# Interface replacements in a nanobody against the minor capsid protein

Target, minor capsid protein: MCNQNIILKLKVEDPDDIYGESTDFDEIKLDNCVVHARTVYEGSNNNRQIVSNATVMLYSGITTPFIELTKDHLGSKVEYNGIEYTLTNISEDRDPFSNEIYQYKLGVI

Starting nanobody, numbered sequentially along the chain: QLQLVESGGGLVQAGGSMRLSCAASRNIGYFEMGWHRQAPGKQRELVAKIHYDSTDYADSVKGRFTISRDNTKNTVYLQMNSLKVEDTAVYYCAAYYYAKDKWYWGQGTQVTVSS

All structures and changes in binding described here came from computation, not from experiment.

## The target's Pro15 loop and nearby aspartates

Round 1 introduced R26N and K102Y into the starting nanobody, the first template, and the variant ranked far lower. In the template, Arg26 of CDR1 lay against target Pro15 and hydrogen-bonded to its backbone, while Lys102 of CDR3 formed salt bridges with target Asp14 and Asp16. The variant could not be placed reliably. Removing two positive charges beside an acidic loop was a plausible cause, although neither replacement was tested alone.

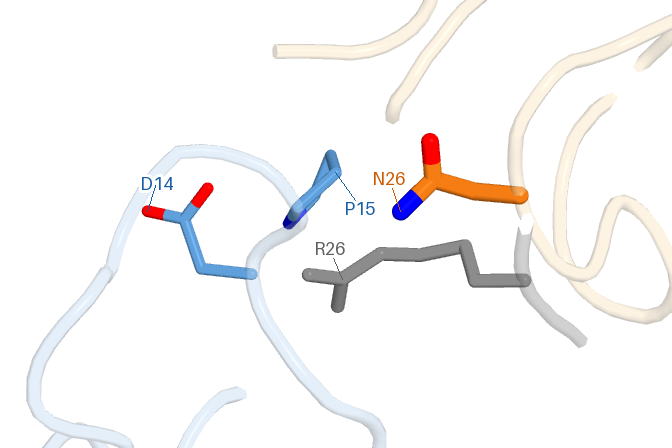
R26N beside target Asp14 and Pro15, with the old side chain in gray, the new one in orange and target residues in blue. The close-ups each come from a single predicted structure, whose polar contacts are dashed; the text counts only contacts that most of the models share.

In round 2, H51R and K100R together were predicted to stabilize the complex, and this design became the template. His51 of CDR2 had only grazed target Asp26, whereas Arg51 formed a salt bridge with it and a hydrogen bond to the backbone of target Glu27. In CDR3, Arg100 kept the lysine's salt bridges to target Asp14 and Asp24, with its packing shifted from the former to the latter. Arginine's reach and positive charge suit such carboxylates, and the new salt bridge may have contributed to the gain.

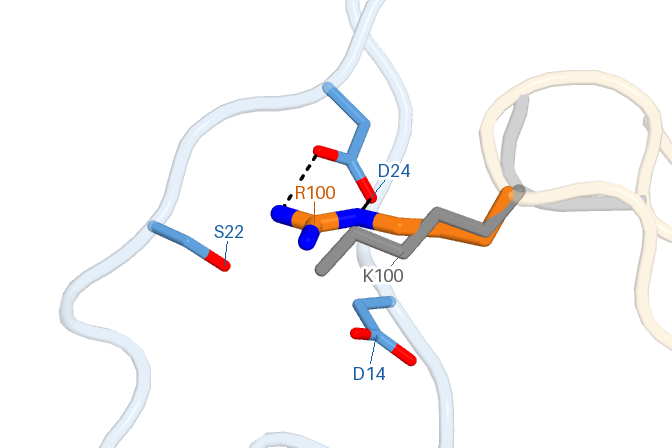
K100R with target Asp14, Ser22 and Asp24.

Round 3 combined D53S with Y97R and gave a much poorer predicted binder. Binder Asp53 had rested on target Pro65 and hydrogen-bonded to the backbone of Phe66. Binder Tyr97 had covered target Val12 through Pro15 and Asp24, with hydrogen bonds to Asp24 and the backbone of Glu13 and Asp14. No dependable binding geometry emerged. Despite the acidic surroundings, arginine may have been a poor substitute for the ring's broad packing.

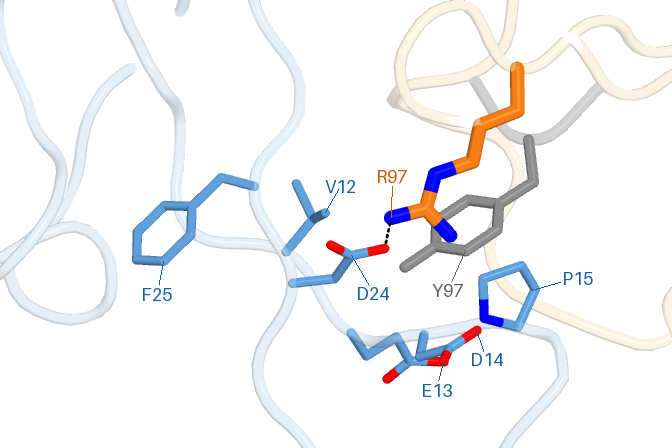
Y97R with target Val12 through Pro15, Asp24 and Phe25.

The round 4 pair, R100H and Y104R, was predicted to destabilize the complex greatly. It removed the arginine that bridged target Asp14 and Asp24, along with a CDR3 tyrosine that lay on target Pro15 and hydrogen-bonded to Asp16. The new contacts were uncertain, but histidine is shorter than arginine and mostly neutral, and an arginine at position 104 offers no ring to cover a proline.

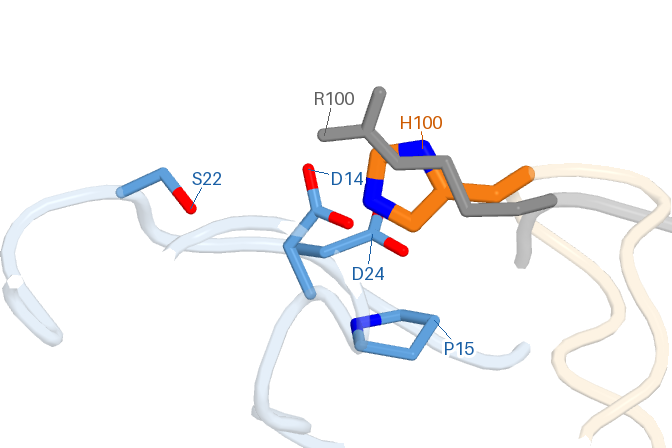
R100H near target Asp14, Pro15, Ser22 and Asp24.

## The aromatic side chains of CDR1 and CDR3

Round 5 tested Y97F alone, and the variant was predicted to bind more weakly than the template. Phe97 still packed along target Val12 through Pro15, but it lost contact with Asp24 and made none of the tyrosine's hydrogen bonds. Since the two side chains differ only by a hydroxyl, the result suggested that this group helped tie the target's loop and adjacent strand to CDR3.

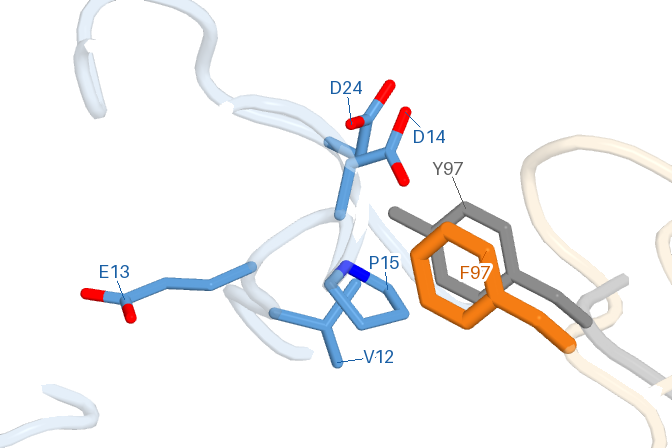
Y97F with target Val12, Glu13, Asp14, Pro15 and Asp24.

With Y98F and R100T, the round 6 design ranked lower. Binder Tyr98 had made only marginal contact with target Asp26, and Phe98 now packed against Val12, Phe25 and Asp26. Thr100, however, scarcely reached target Asp14 and formed neither of the arginine's salt bridges. Elsewhere, binder Arg51 lost its hydrogen bond to target Glu27, and binder Lys102 its salt bridge to Asp14. The added packing apparently did not compensate for these polar losses.

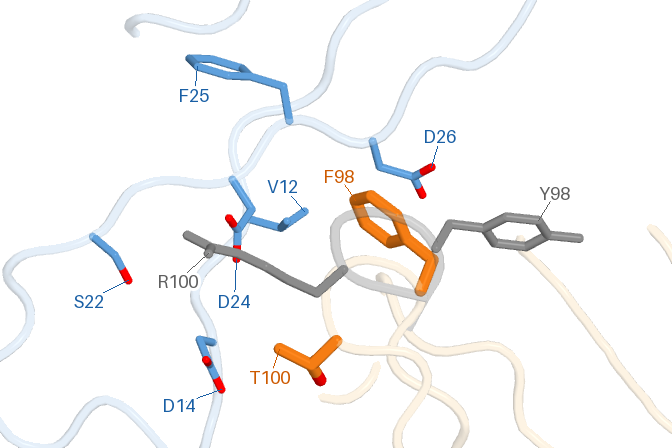
Y98F and R100T with target Val12, Asp14, Ser22 and Asp24 through Asp26.

Y30I and Y104R, in round 7, produced a far poorer predicted binder. Tyr30 of CDR1 had packed against target Val12 and Glu13 and hydrogen-bonded to the Glu13 backbone, a bond that an isoleucine side chain cannot make. The binder also gave up the Tyr104 ring on target Pro15. Its position on the target was unresolved, and because Y104R had also been present in round 4, the cost of Y30I itself remained unknown.

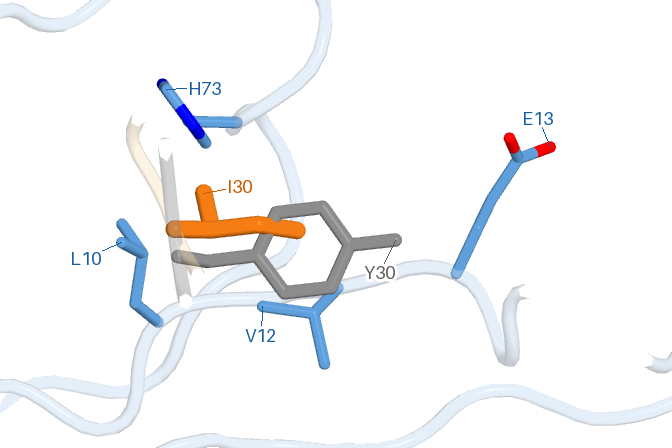
Y30I near target Leu10, Val12, Glu13 and His73.

Round 8 paired F31Y with Y97F, and the design was predicted to bind much more weakly. In the template, Phe31 of CDR1 and Tyr97 both touched target Pro15. The variant had no well-defined placement. The drop exceeded that for Y97F alone, which suggested that a hydroxyl at binder position 31 was poorly accommodated, at least alongside Phe97.

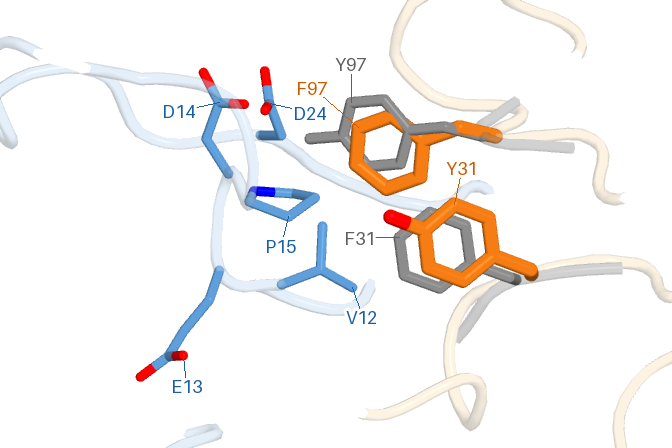
F31Y and Y97F with target Val12 through Pro15 and Asp24.

## The target's Pro65 patch and the surface under CDR3

The single replacement S54L in round 9 gave a better predicted binder, which became the template. Ser54 of CDR2 had made no consistent contact with the target, whereas Leu54 packed against target Pro65. The larger, nonpolar side chain probably helped by covering the proline ring, extending a patch already touched by binder Asp53.

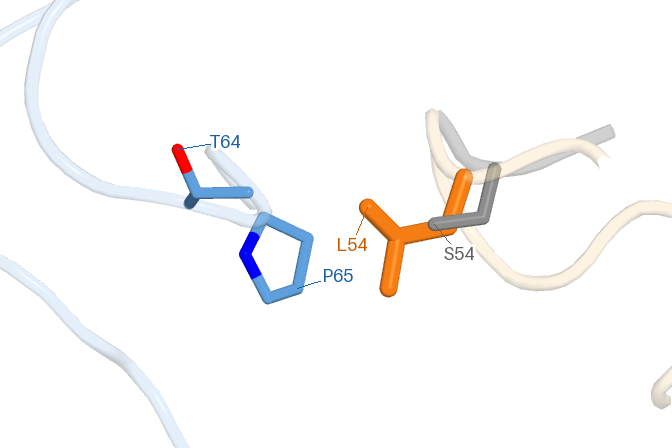
S54L beside target Thr64 and Pro65.

In round 10, Y97F and K102N were predicted to destabilize the complex severely. Together they removed the hydroxyl of a tyrosine that hydrogen-bonded to target Asp24 and the Asp14 backbone, and the charge that paired with target Asp14 and Asp16. The modelled arrangement was too uncertain to interpret. The larger penalty than for Y97F alone was consistent with a short, neutral asparagine being unable to stand in for lysine.

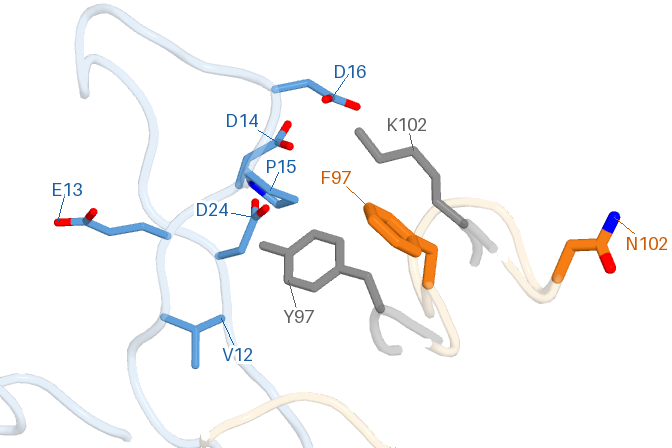
Y97F and K102N, superimposed on the template's pose, with target Val12 through Asp16 and Asp24.

Round 11 introduced A99P and W103E into CDR3; the design ranked higher and was carried forward as the template. Ala99 had packed only against target Asp24, while Pro99 extended along the strand to Phe25 and Asp26. Proline offers more nonpolar surface and may also have stiffened the loop. Neither tryptophan nor glutamate at binder position 103 touched the target consistently, so the contacts did not explain any share that W103E had in the gain.

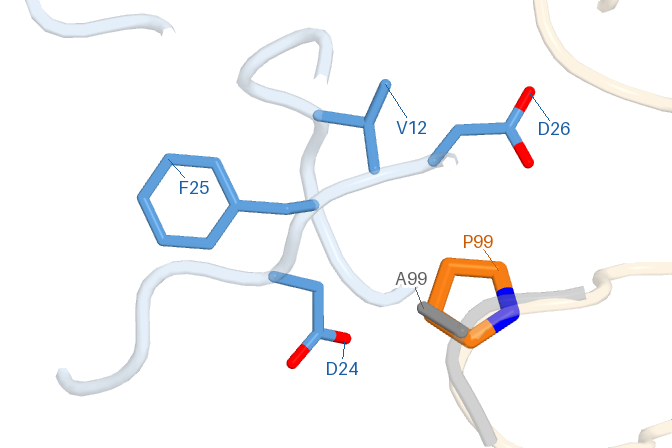
A99P with target Val12, Asp24, Phe25 and Asp26.

The round 12 variant, carrying Y52L and Y104N, was predicted to bind far more weakly. Tyr52 of CDR2 had sat against the nonpolar target residues Leu10, Ile28 and Ile67 while hydrogen-bonding to Asp26. Binder Tyr104 had played a similar double role at target Pro15 and Asp16. No trustworthy complex was obtained. Leucine retains only the nonpolar character of tyrosine and asparagine only the polar, so each may have met just part of its site's needs.

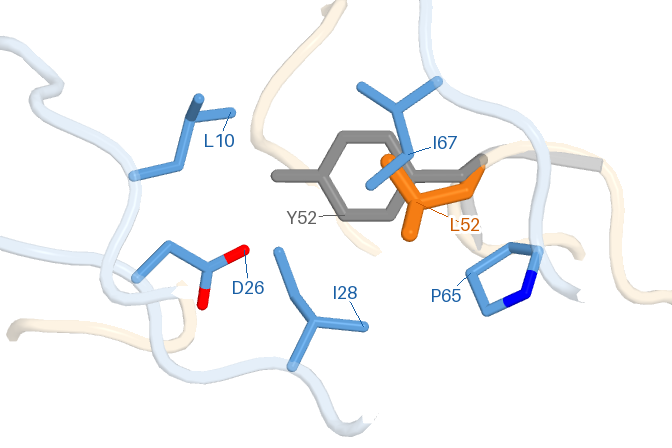
Y52L, superimposed on the template's pose, with target Leu10, Asp26, Ile28, Pro65 and Ile67.

## The target's Asp26 strand and the surrounding loops

Round 13 brought R51V and K102R together, and the result ranked far below the template. Val51 made no lasting target contact, giving up the salt bridge to Asp26 and the hydrogen bond to the Glu27 backbone. Arg102 preserved the salt bridges to target Asp14 and Asp16 and added packing against Asp16. Binder Asp53 gained packing on target Phe66, but binder Tyr97 lost its hydrogen bond to Glu13, and Pro99 and Arg100 lost packing on target Phe25 and Asp24, respectively. The contacts suggested R51V as the likelier cause, though this round did not isolate it.

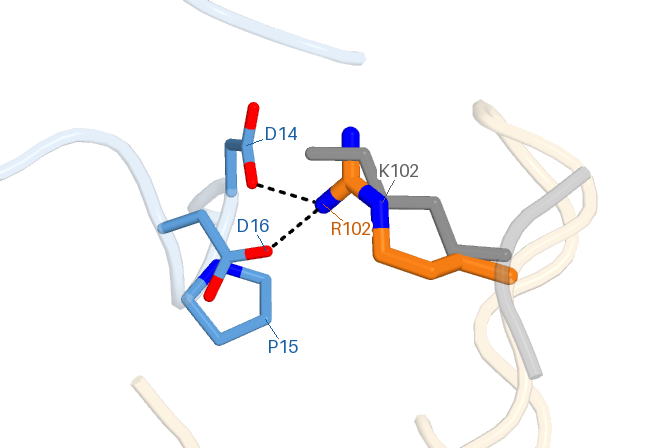
K102R beside target Asp14, Pro15 and Asp16.

For round 14, L54K and Y97V yielded a much poorer predicted binder. A charged lysine replaced the leucine on target Pro65, and a small, branched valine replaced the tyrosine spanning target Val12 through Pro15 and Asp24. The prediction did not settle on a binding mode. Valine lacks both the ring and the hydroxyl, so a loss at position 97 would fit the earlier rounds, but the effect of L54K could not be separated from it.

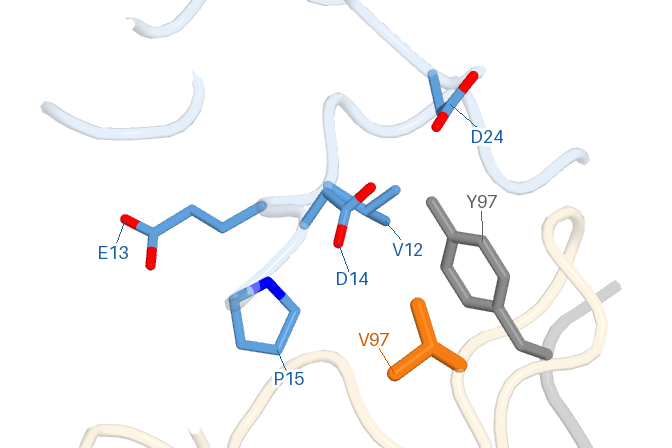
Y97V with target Val12 through Pro15 and Asp24.

R51Q, alone in round 15, was predicted to destabilize the complex substantially. Gln51 only brushed target Asp26, and both the salt bridge and the hydrogen bond to the target's Glu27 backbone disappeared. A polar side chain was apparently not enough here without arginine's charge and reach.

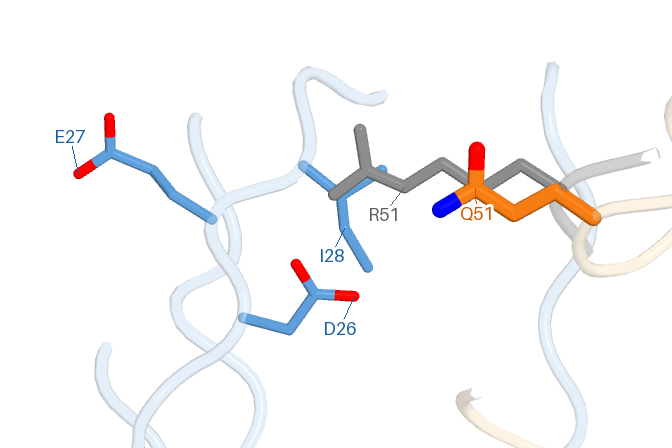
R51Q with target Asp26, Glu27 and Ile28.

Round 16 restored the starting residue through R51H, and the design ranked lower than the template. In this background His51 hydrogen-bonded to target Asp26, but it formed neither the salt bridge nor the bond to Glu27, and binder Pro99 lost contact with target Phe25. The remaining hydrogen bond may explain why histidine cost less than glutamine. The reversal also supported a contribution from H51R in round 2.

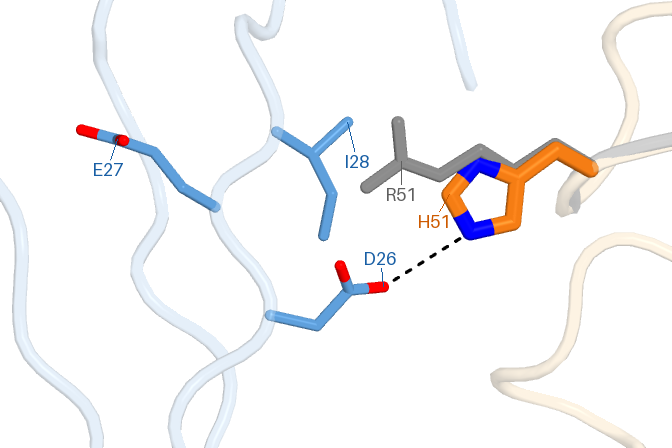
R51H with target Asp26, Glu27 and Ile28.

## The interface as a whole

The best design was the round 11 template, which carried H51R, S54L, A99P, K100R and W103E. It ranked far higher than the starting nanobody, and its interface was predicted with confidence.

Final nanobody: QLQLVESGGGLVQAGGSMRLSCAASRNIGYFEMGWHRQAPGKQRELVAKIRYDLTDYADSVKGRFTISRDNTKNTVYLQMNSLKVEDTAVYYCAAYYYPRDKEYWGQGTQVTVSS

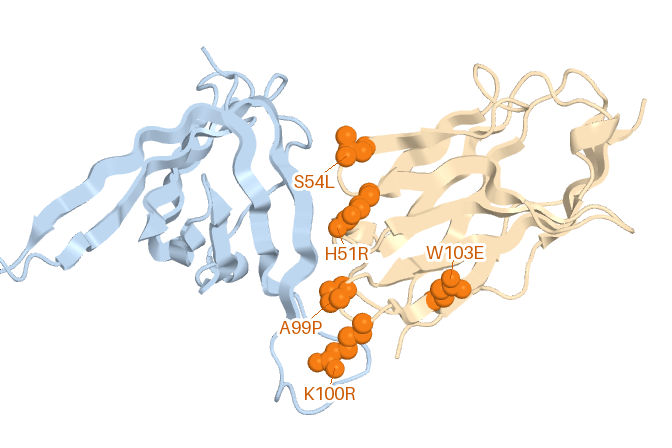
The final complex, with the target in pale blue, the binder in pale orange and side chains that differ from the start as orange spheres.

The predictions favored long, positively charged side chains opposite the target's aspartates: binder Arg51 at Asp26, Arg100 at Asp14 and Asp24, and Lys102 at Asp14 and Asp16. The evidence was clearest at position 51, where single replacements isolated the effect. Binder Arg26 also formed a salt bridge with target Glu13 in the final model.

They also favored keeping tyrosines that both packed and hydrogen-bonded. Binder Tyr97 spanned the target's Pro15 loop and Asp24, and even the loss of its hydroxyl was penalized. Binder Tyr30 met target Val12 and Glu13, Tyr52 covered the target's nonpolar patch around Ile28, and Tyr104 joined Phe31 against target Pro15, although these residues were changed only in pairs. Added nonpolar contact was favored through binder Leu54 on target Pro65 and, less certainly, through Pro99 along the target's Asp24 to Asp26 strand.

The predictions disfavored designs that exchanged the binder's interfacial arginines or lysine for neutral residues, or its contacting tyrosines for smaller or charged ones. Even on this acidic surface, positive charge appeared useful where it reached a carboxylate without displacing an aromatic contact.